Interviewer: The target is a Phage-Barnase-EndoU-ColicinE5/D-RelE like nuclease 3 domain-containing protein from Bacteroidota. What surface of it does the binder cover?

Designer: A mostly greasy one. Phenylalanines, a proline and a valine form its centre, with a lysine, an arginine, a glutamate and a few polar loop residues around them. The binder lays two helices across it, and the first does most of the touching. Both the structures and the changes in binding are computed; none of them is measured.

Interviewer: Here are the two sequences we start from.

Target: MSKIAGLFAAAHQGLVENETLEFGCFPNFVAQKINMETGVNIKGAKRLITSSGISHAIKQHGNDQLEKQRGQKGLTVSDFELIPTIIANYDRVEKGHENRGCKGLLFIKQINDVDYYVAMKLRTNGGDSKLEFATMYAKHKKSQCINTPASNKLL

Starting binder: DKLMDKYIKRYQEIAGKSGLAIVRMAILQGKIAAGKNVGEYSRQYQATLNEYKSLAKQIKDLEKEVEAQ

This is the structural model for those sequences.
Amino acid sequence: MSKIAGLFAAAHQGLVENETLEFGCFPNFVAQKINMETGVNIKGAKRLITSSGISHAIKQHGNDQLEKQRGQKGLTVSDFELIPTIIANYDRVEKGHENRGCKGLLFIKQINDVDYYVAMKLRTNGGDSKLEFATMYAKHKKSQCINTPASNKLL
Amino acid sequence: DKLMDKYIKRYQEIAGKSGLAIVRMAILQGKIAAGKNVGEYSRQYQATLNEYKSLAKQIKDLEKEVEAQ
């Protein structure tokens, strides 16, 4: 069972202990670029994922039937396992929703036919900064028109 | 600015692989702890750890290259 899969299992079972996976800071030049693009300063902030963050994302986006009503994809364990890759090798980063004074970032990446949106919150406690996974949602990429003249009996 | 965009892209390629290695190591640790095929998963863990160490060095080298500008 992977640590992220273990986080997923703990969140589904409602376990009390908050398990954490840490995966370092951005290099300073990357943090600087992100700050220039978003106004959010994450220099020295350690990136992390917690079981409580996964639990929140499951509550919000884990039901595929409900997500399809929003034009979104229901999240699975495989989707959460992509989070370190998405935030490291993002296509785009934007300023995220600010809540209770905590600034946020939204990391956006297309993987195959799915657009992923990973929200991170910047938390500062006594000078220690952490960039913590808050939630994730995903959308299937819309079908594109086929330029080839081949007949298609199904649309 | 084009130079910095190239540094960012190089970082992203290395760091994306590093993120996958972190996840793979976590998965392998769980399998080893569960007692499944321990010999094979331990070999895969070591190979992934070596890859991660190489990627970490590449990021450090890239940081030094950027600082030298």

The first design carries E13Q and L62Y. What do the old residues touch, and what is the predicted effect on complex formation?

Designer: E13, on helix 1, has no steady contact with the target. L62, on helix 2, packs against the target's F29. Complex formation is predicted to be disfavoured, so the start remains the running best. Q13 still touches nothing, and Y62 still rests on F29, but the binder's Y11 loses F26 and its I27 loses S2. Perhaps the larger, more polar tyrosine fits less easily beside F29, though the pair isn't separated.

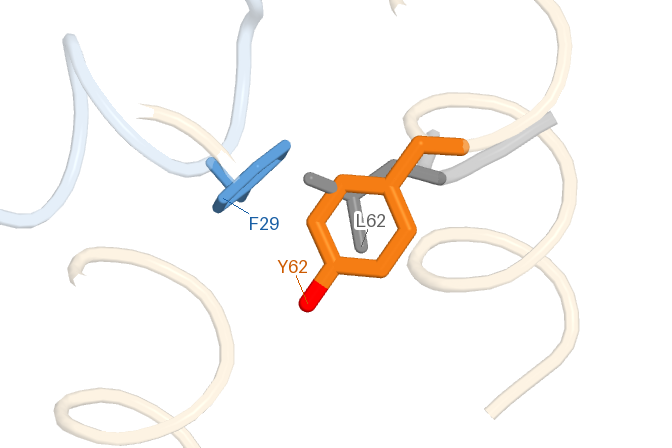
L62Y beside the target's F29, with the old side chain in gray, the new one in orange and the target in blue. Here and below, any dashes link polar atoms that lie close in one sampled model; the text follows the consensus of the predictions, so the two can differ.

Interviewer: Next, D1N with A15G. Would they help or hurt the interaction?

Designer: D1 sits in the loop before helix 1 and touches nothing. A15, on helix 1, only grazes the target's A88. The prediction is that they help, and both mutations are carried forward. N1 is still free of the target and G15 still only grazes A88. Around them, Y11 now reaches A88, A26 trades K3 for I4, and I27 trades S2 for E81. Glycine's smaller size may let the helix settle differently here, but the two mutations came together.

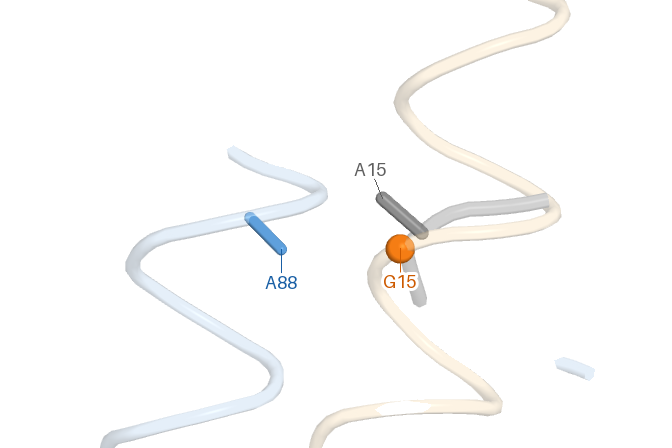
A15G near the target's A88.

Interviewer: On that new running best, try Y7E and Q12R. Is this variant predicted to bind more tightly?

Designer: Both are on helix 1. Y7 packs on the target's F29; Q12 packs on N89, and its side chain hydrogen-bonds to the backbone of Y90. No, binding is predicted to be weaker, and the running best stands. E7 still lies against F29, while R12 packs on N89 and Y90 without the hydrogen bond. I22 also loses the target's F23. A likely reason is that a charged glutamate suits an aromatic neighbour less well than tyrosine does.

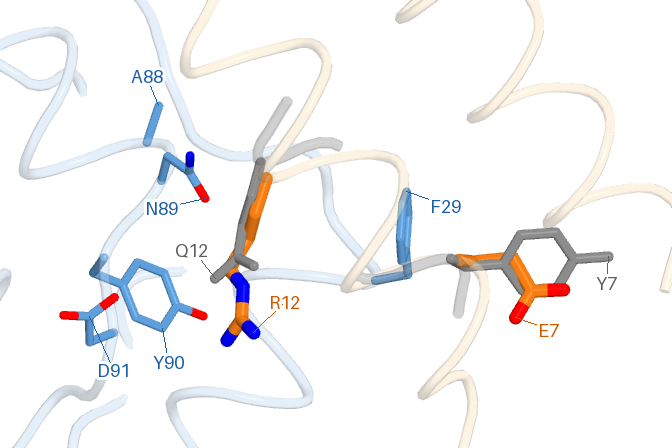
Y7E and Q12R, with the target's F29, A88, N89, Y90 and D91.

Interviewer: Were the binder to carry G16Y and A26F, how would it fare against the running best?

Designer: G16 gives a backbone hydrogen bond to the target's T85, and A26 packs on I4, both from helix 1. The variant is predicted to fare worse, and is dropped. Y16 packs on T85 and N89 but that hydrogen bond goes. F26 leaves I4 for S2, K3 and L21. Q12's backbone gains a hydrogen bond to N89, and E63's side chain gains one to the backbone of N28. Against that, I22 loses F23, V23 loses P84 and I27 loses E81. Two large rings probably take more room than this stretch of helix has.

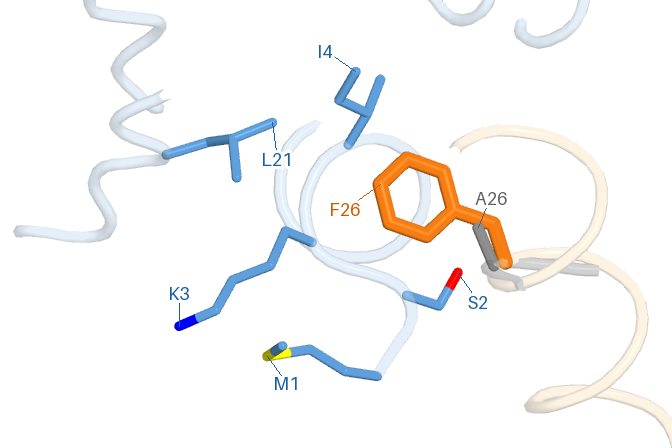
A26F near the target's M1, S2, K3, I4 and L21, with the old binder laid onto the new pose.

Interviewer: V23F and V66D come next. What is predicted for complex formation?

Designer: V23, on helix 1, packs on the target's E81 and P84; V66, on helix 2, packs on F29. Complex formation is predicted to be disfavoured, so nothing changes in the running best. The binder's new F23 actually touches more: the target's I4, L21, F23, I49, E81 and P84. D66 stays against F29, while I27 loses E81 and Q29 loses S2. One plausible cost is the negative charge set beside greasy F29, but the larger ring at 23 could also be to blame.

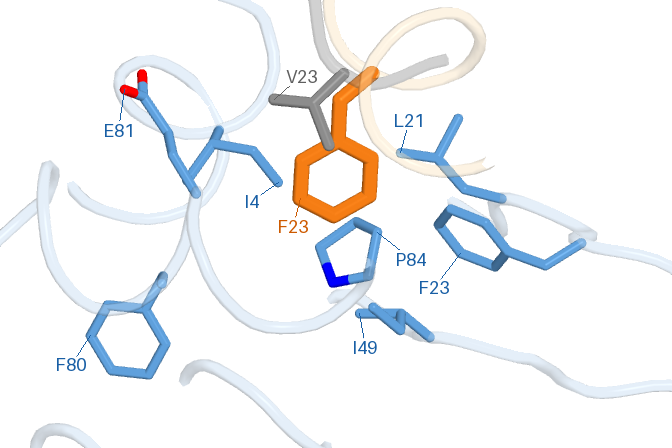
V23F among the target's I4, L21, F23, I49, F80, E81 and P84.

Interviewer: Would G16A and G30A help or hurt?

Designer: G16 makes that backbone hydrogen bond to T85, and G30, near the end of helix 1, only grazes the target's A5. Neither, really: the prediction is about level, and the running best is kept. A16 packs on N89 but loses the hydrogen bond. A30 packs on S2, and E63 picks up F29. A26 loses I4, I27 loses E81 and Q29 loses S2. The small gains and losses seem to cancel.

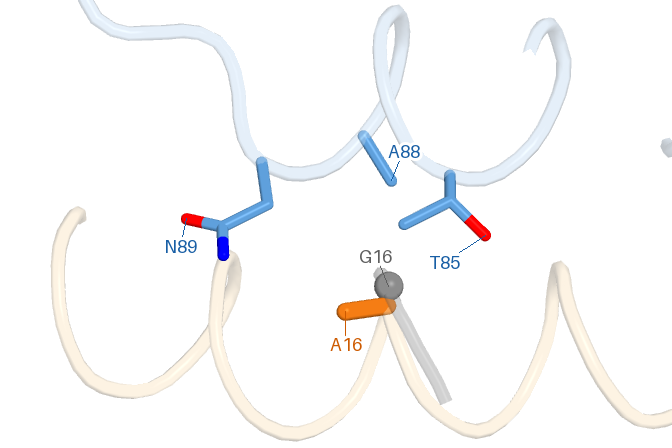
G16A by the target's T85, A88 and N89.

Interviewer: Is a variant with Q29L and E63F predicted to be a tighter binder than the running best?

Designer: Q29, on helix 1, packs on the target's S2 and hydrogen-bonds to it. E63, on helix 2, packs on P27. No; binding is predicted to be far weaker, and the variant is discarded. L29 does little more than brush M1, F63 still packs on P27, and A26 loses I4. Leucine cannot replace glutamine's hydrogen bond, which may be part of the loss, though E63F could share the blame.

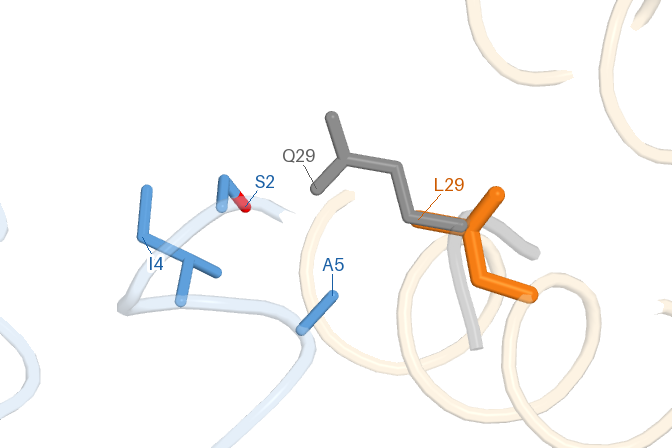
Q29L near the target's S2, I4 and A5.

Interviewer: And if the binder carried Q12V and Q29Y?

Designer: Q12 has its packing on N89 and its hydrogen bond to the backbone of Y90; Q29 has its packing and hydrogen bond at S2. The variant is likely much worse than the running best, by prediction, and goes no further. The model doesn't settle on a trustworthy placement, so there are no new contacts to read. Valine has no polar group to replace Q12's hydrogen bond, which is one likely factor.

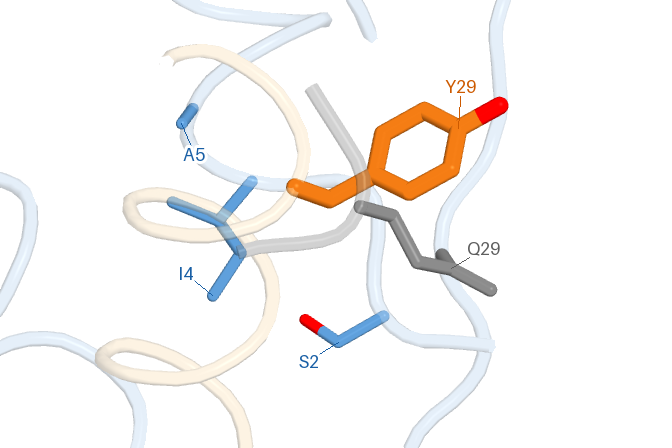
Q29Y near the target's S2, I4 and A5.

Interviewer: Now Y11L and L20F. How should complex formation respond?

Designer: Y11, in the middle of the helix 1 contact, packs on the target's F26, P27, F29, V30 and A88 and hydrogen-bonds to R47. L20 gives a backbone hydrogen bond to T85. Complex formation is predicted to be strongly disfavoured, and the running best is unchanged. Again no reliable pose emerges, so the new contacts are unknown. Leucine is greasy but has neither the aromatic ring nor the hydroxyl, a probable reason, with L20F unexcluded.

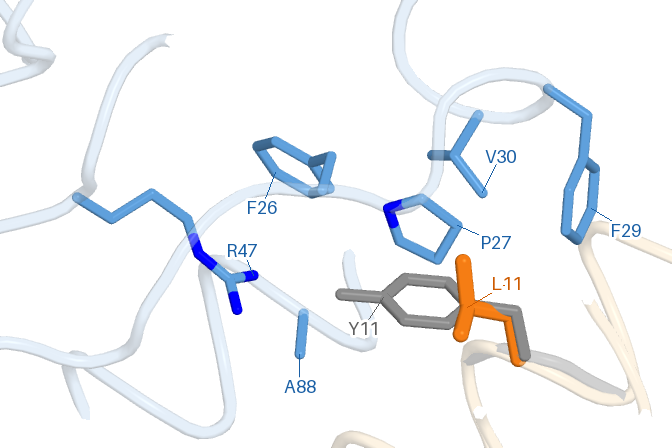
Y11L laid onto the earlier design's pose, with the target's F26, P27, F29, V30, R47 and A88.

Interviewer: A26L with G30S: help or hurt?

Designer: A26 packs on the target's I4, and G30 just grazes A5. Neither, by prediction; the result is about level, and the running best stays. L26 moves to S2 and K3. S30 packs on M1 and its side chain hydrogen-bonds to that residue's backbone, while Q29 loses S2. The new contacts may simply pay for the lost ones.

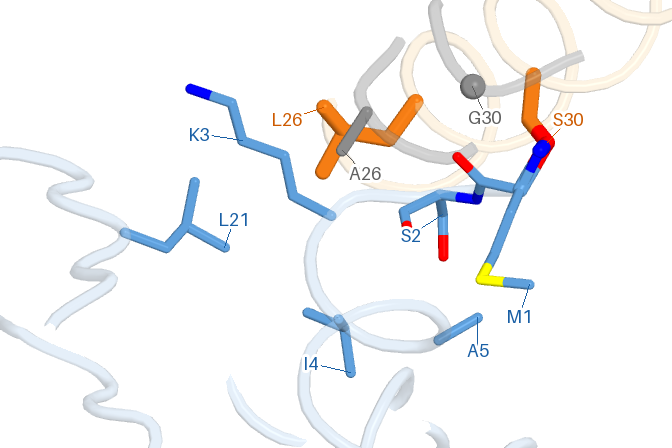
A26L and G30S by the target's M1, S2, K3, I4, A5 and L21.

Interviewer: Take G19A and A56S. Is the predicted binding tighter than the running best's?

Designer: G19, on helix 1, barely reaches the target's P84 and T85. A56, on helix 2, touches nothing. Yes, tighter binding is predicted, and both mutations join D1N and A15G in the running best. A19 now packs on P84, and S56 remains clear of the target. Y11 gives up A88 and Q29 its packing on S2. Alanine's small greasy methyl probably suits the proline, though A56S isn't ruled out as a contributor.

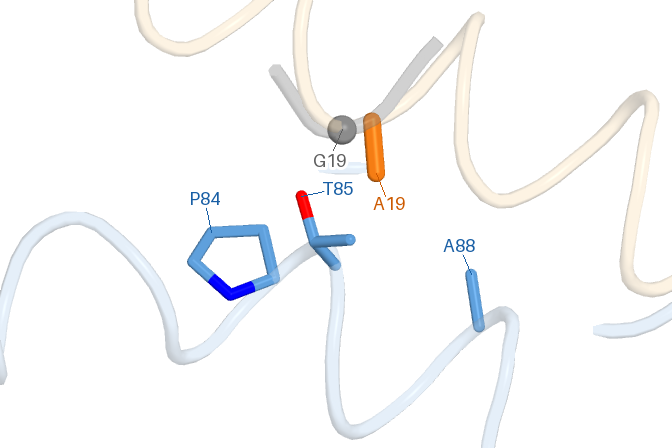
G19A by the target's P84, T85 and A88.

Interviewer: From there, suppose the binder carries Y11K and A19P.

Designer: Y11 now packs on F26, P27, F29 and V30 and keeps its hydrogen bond to R47; A19 packs on P84. The prediction is much worse than the running best, so both mutations are rejected. No dependable pose comes out, and the contacts can't be read. Proline tends to break a helix, and position 19 lies well inside one, so that alone could be enough. Y11K can't be judged separately.

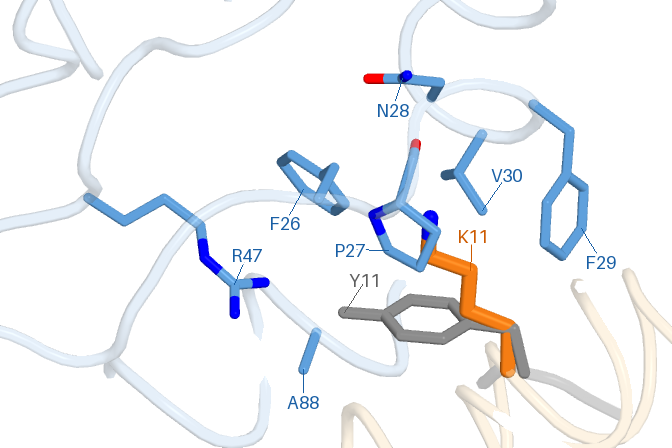
Y11K laid onto the earlier design's pose, with the target's F26, P27, N28, F29, V30, R47 and A88.

Interviewer: I8V and G30A: what happens to complex formation?

Designer: I8, on helix 1, packs on the target's F29, V30 and K33. G30 has no steady contact in this running best. The mutations are predicted to leave complex formation about unaffected, and they aren't adopted. V8 keeps F29 and K33 but loses V30, and A30 packs on A5. Valine is only slightly smaller and just as greasy, which fits a small effect.

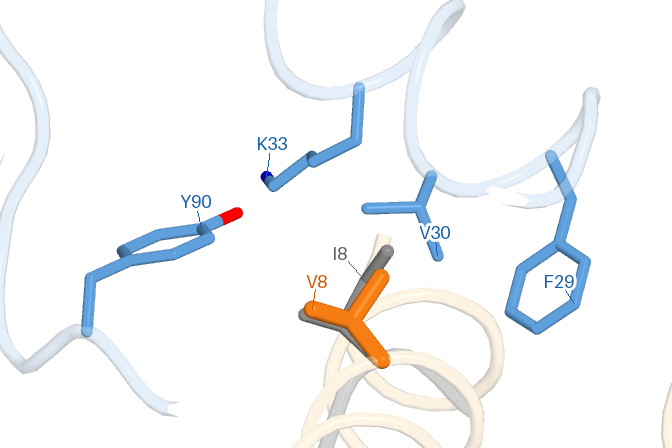
I8V by the target's F29, V30, K33 and Y90.

Interviewer: Would I22A and A26S help or hurt?

Designer: I22 packs on the target's L21 and F23, and A26 on I4, both from helix 1. Hurt, by prediction, and the running best holds. A22 reaches nothing. S26 packs on S2 and its side chain hydrogen-bonds to the backbone of K3, but I4 is lost. Cutting isoleucine down to alanine likely leaves the greasy L21 and F23 uncovered, though A26S may add to the cost.

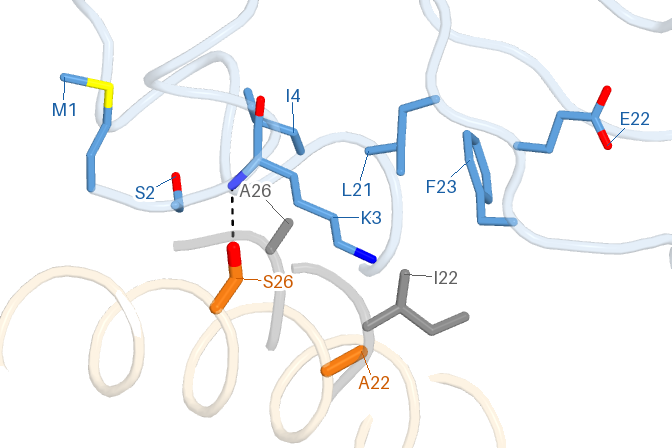
I22A and A26S with the target's M1, S2, K3, I4, L21, E22 and F23.

Interviewer: G30A again, this time with S42K. Is binding predicted to be any tighter?

Designer: Neither G30 nor S42, which is on helix 2, has a steady contact. No, binding is predicted to be essentially unchanged, and the running best is kept. A30 only skims S2 and A5, and K42 touches nothing. With so little altered at the interface, a flat result is unsurprising.

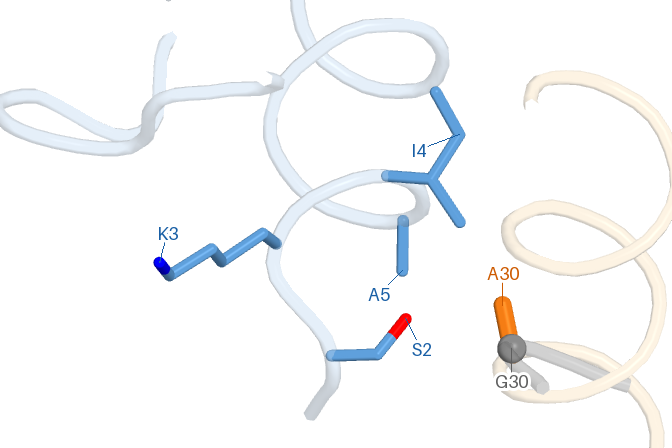
G30A near the target's S2, K3, I4 and A5.

Interviewer: What if N1D and A19G put back two of the original residues?

Designer: N1 touches nothing, and A19 packs on the target's P84. The variant is likely worse than the running best, by prediction, so N1 and A19 stay. D1 makes no contact either, G19 scarcely reaches P84, and Y11 regains A88. Losing alanine's methyl against the proline is the likelier reason, but N1D was changed too.

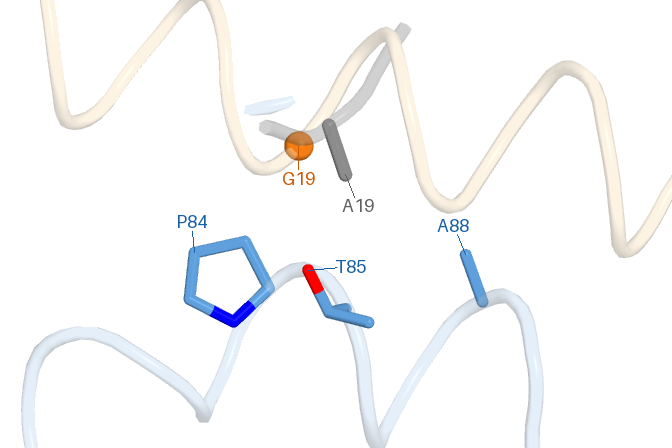
A19G by the target's P84, T85 and A88.

Interviewer: Y11V and L20P: is complex formation favoured?

Designer: Y11 has its packing on F26, P27, F29 and V30 and its hydrogen bond to R47; L20 only skims T85. Complex formation is predicted to be disfavoured, and the running best is untouched. V11 keeps P27, F29 and V30 but loses F26 and R47. P20 still skims T85. E63 gains F29 and a side-chain hydrogen bond to the backbone of N28, while I8 loses V30 and L62 loses F29. Valine is too small and too greasy to do all of tyrosine's work, a likely part of the loss alongside the helix-unfriendly proline.

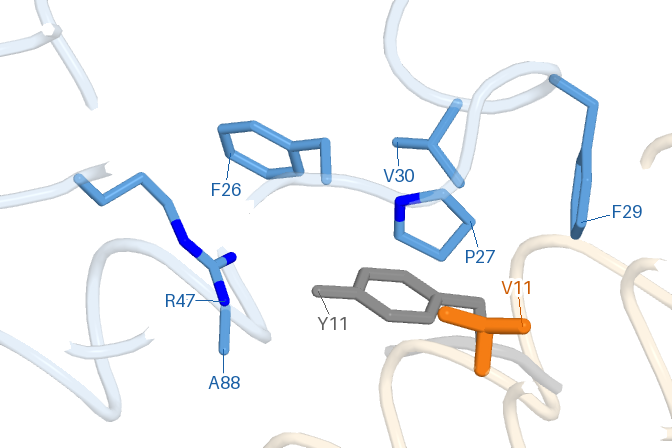
Y11V among the target's F26, P27, F29, V30, R47 and A88.

Interviewer: Would I8Y and E63M help or hurt?

Designer: I8 packs on the target's F29, V30 and K33, and E63 on P27. They are predicted to hurt badly, and the running best stands. Y8 keeps all three neighbours and M63 keeps P27, yet D5 loses its salt bridge with K33. The bulkier tyrosine may disturb that charge pair, but the contacts don't fully explain so large a drop.

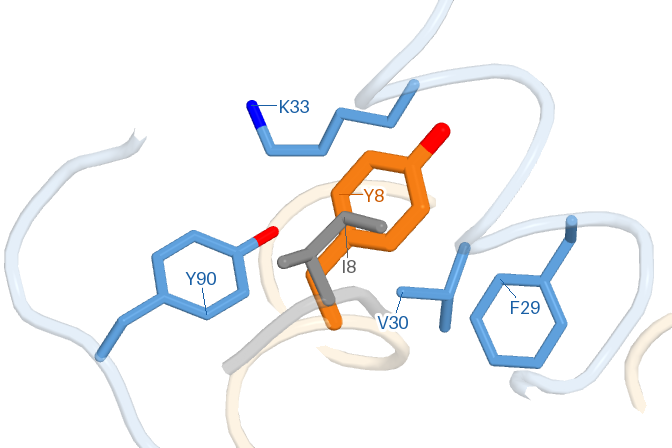
I8Y by the target's F29, V30, K33 and Y90.

Interviewer: Which design comes out on top?

Designer: The one with D1N, A15G, G19A and A56S. Its predicted binding is far better than the start's, with a confidently modelled interface, though whether it really binds is unknown.

Final binder: NKLMDKYIKRYQEIGGKSALAIVRMAILQGKIAAGKNVGEYSRQYQATLNEYKSLSKQIKDLEKEVEAQ

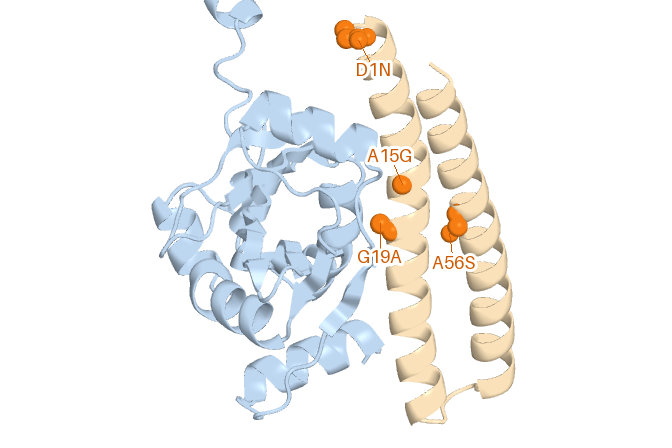
The whole final complex, target in pale blue and binder in pale orange, with the side chains that differ from the start shown as orange spheres.

Interviewer: So what does this target want from a binder?

Designer: The predictions favor a greasy helix face over F29, with Y7, I8, L62 and V66 around it. Position 8 accepts valine, but the design with tyrosine there is predicted to do far worse. Charge at 7 or 66 appears only in designs predicted to be weaker.

Position 11 looks central. Tyrosine offers both a ring and a hydrogen bond to R47, and every design with leucine, lysine or valine there is predicted to be weaker, always with a second mutation present.

Toward the other end of helix 1, the predictions favor isoleucine at 22, against L21 and F23, and a small alanine at 19, against P84. Proline at 19 is best avoided. At 26, alanine serves well; leucine comes out level in one pairing, while the designs with phenylalanine or serine are predicted to be weaker. Position 30 is forgiving of small residues.

For the polar rim, keep D5 facing K33 and Q12 by N89 and Y90. Keeping E63 by P27 and Q29 near S2 also looks prudent, since the designs that replace them fall far behind in the predictions, but no mutation there was tested alone. And extra contact isn't automatically better: the phenylalanine at 23 touches more of the target, in a design predicted to bind less well.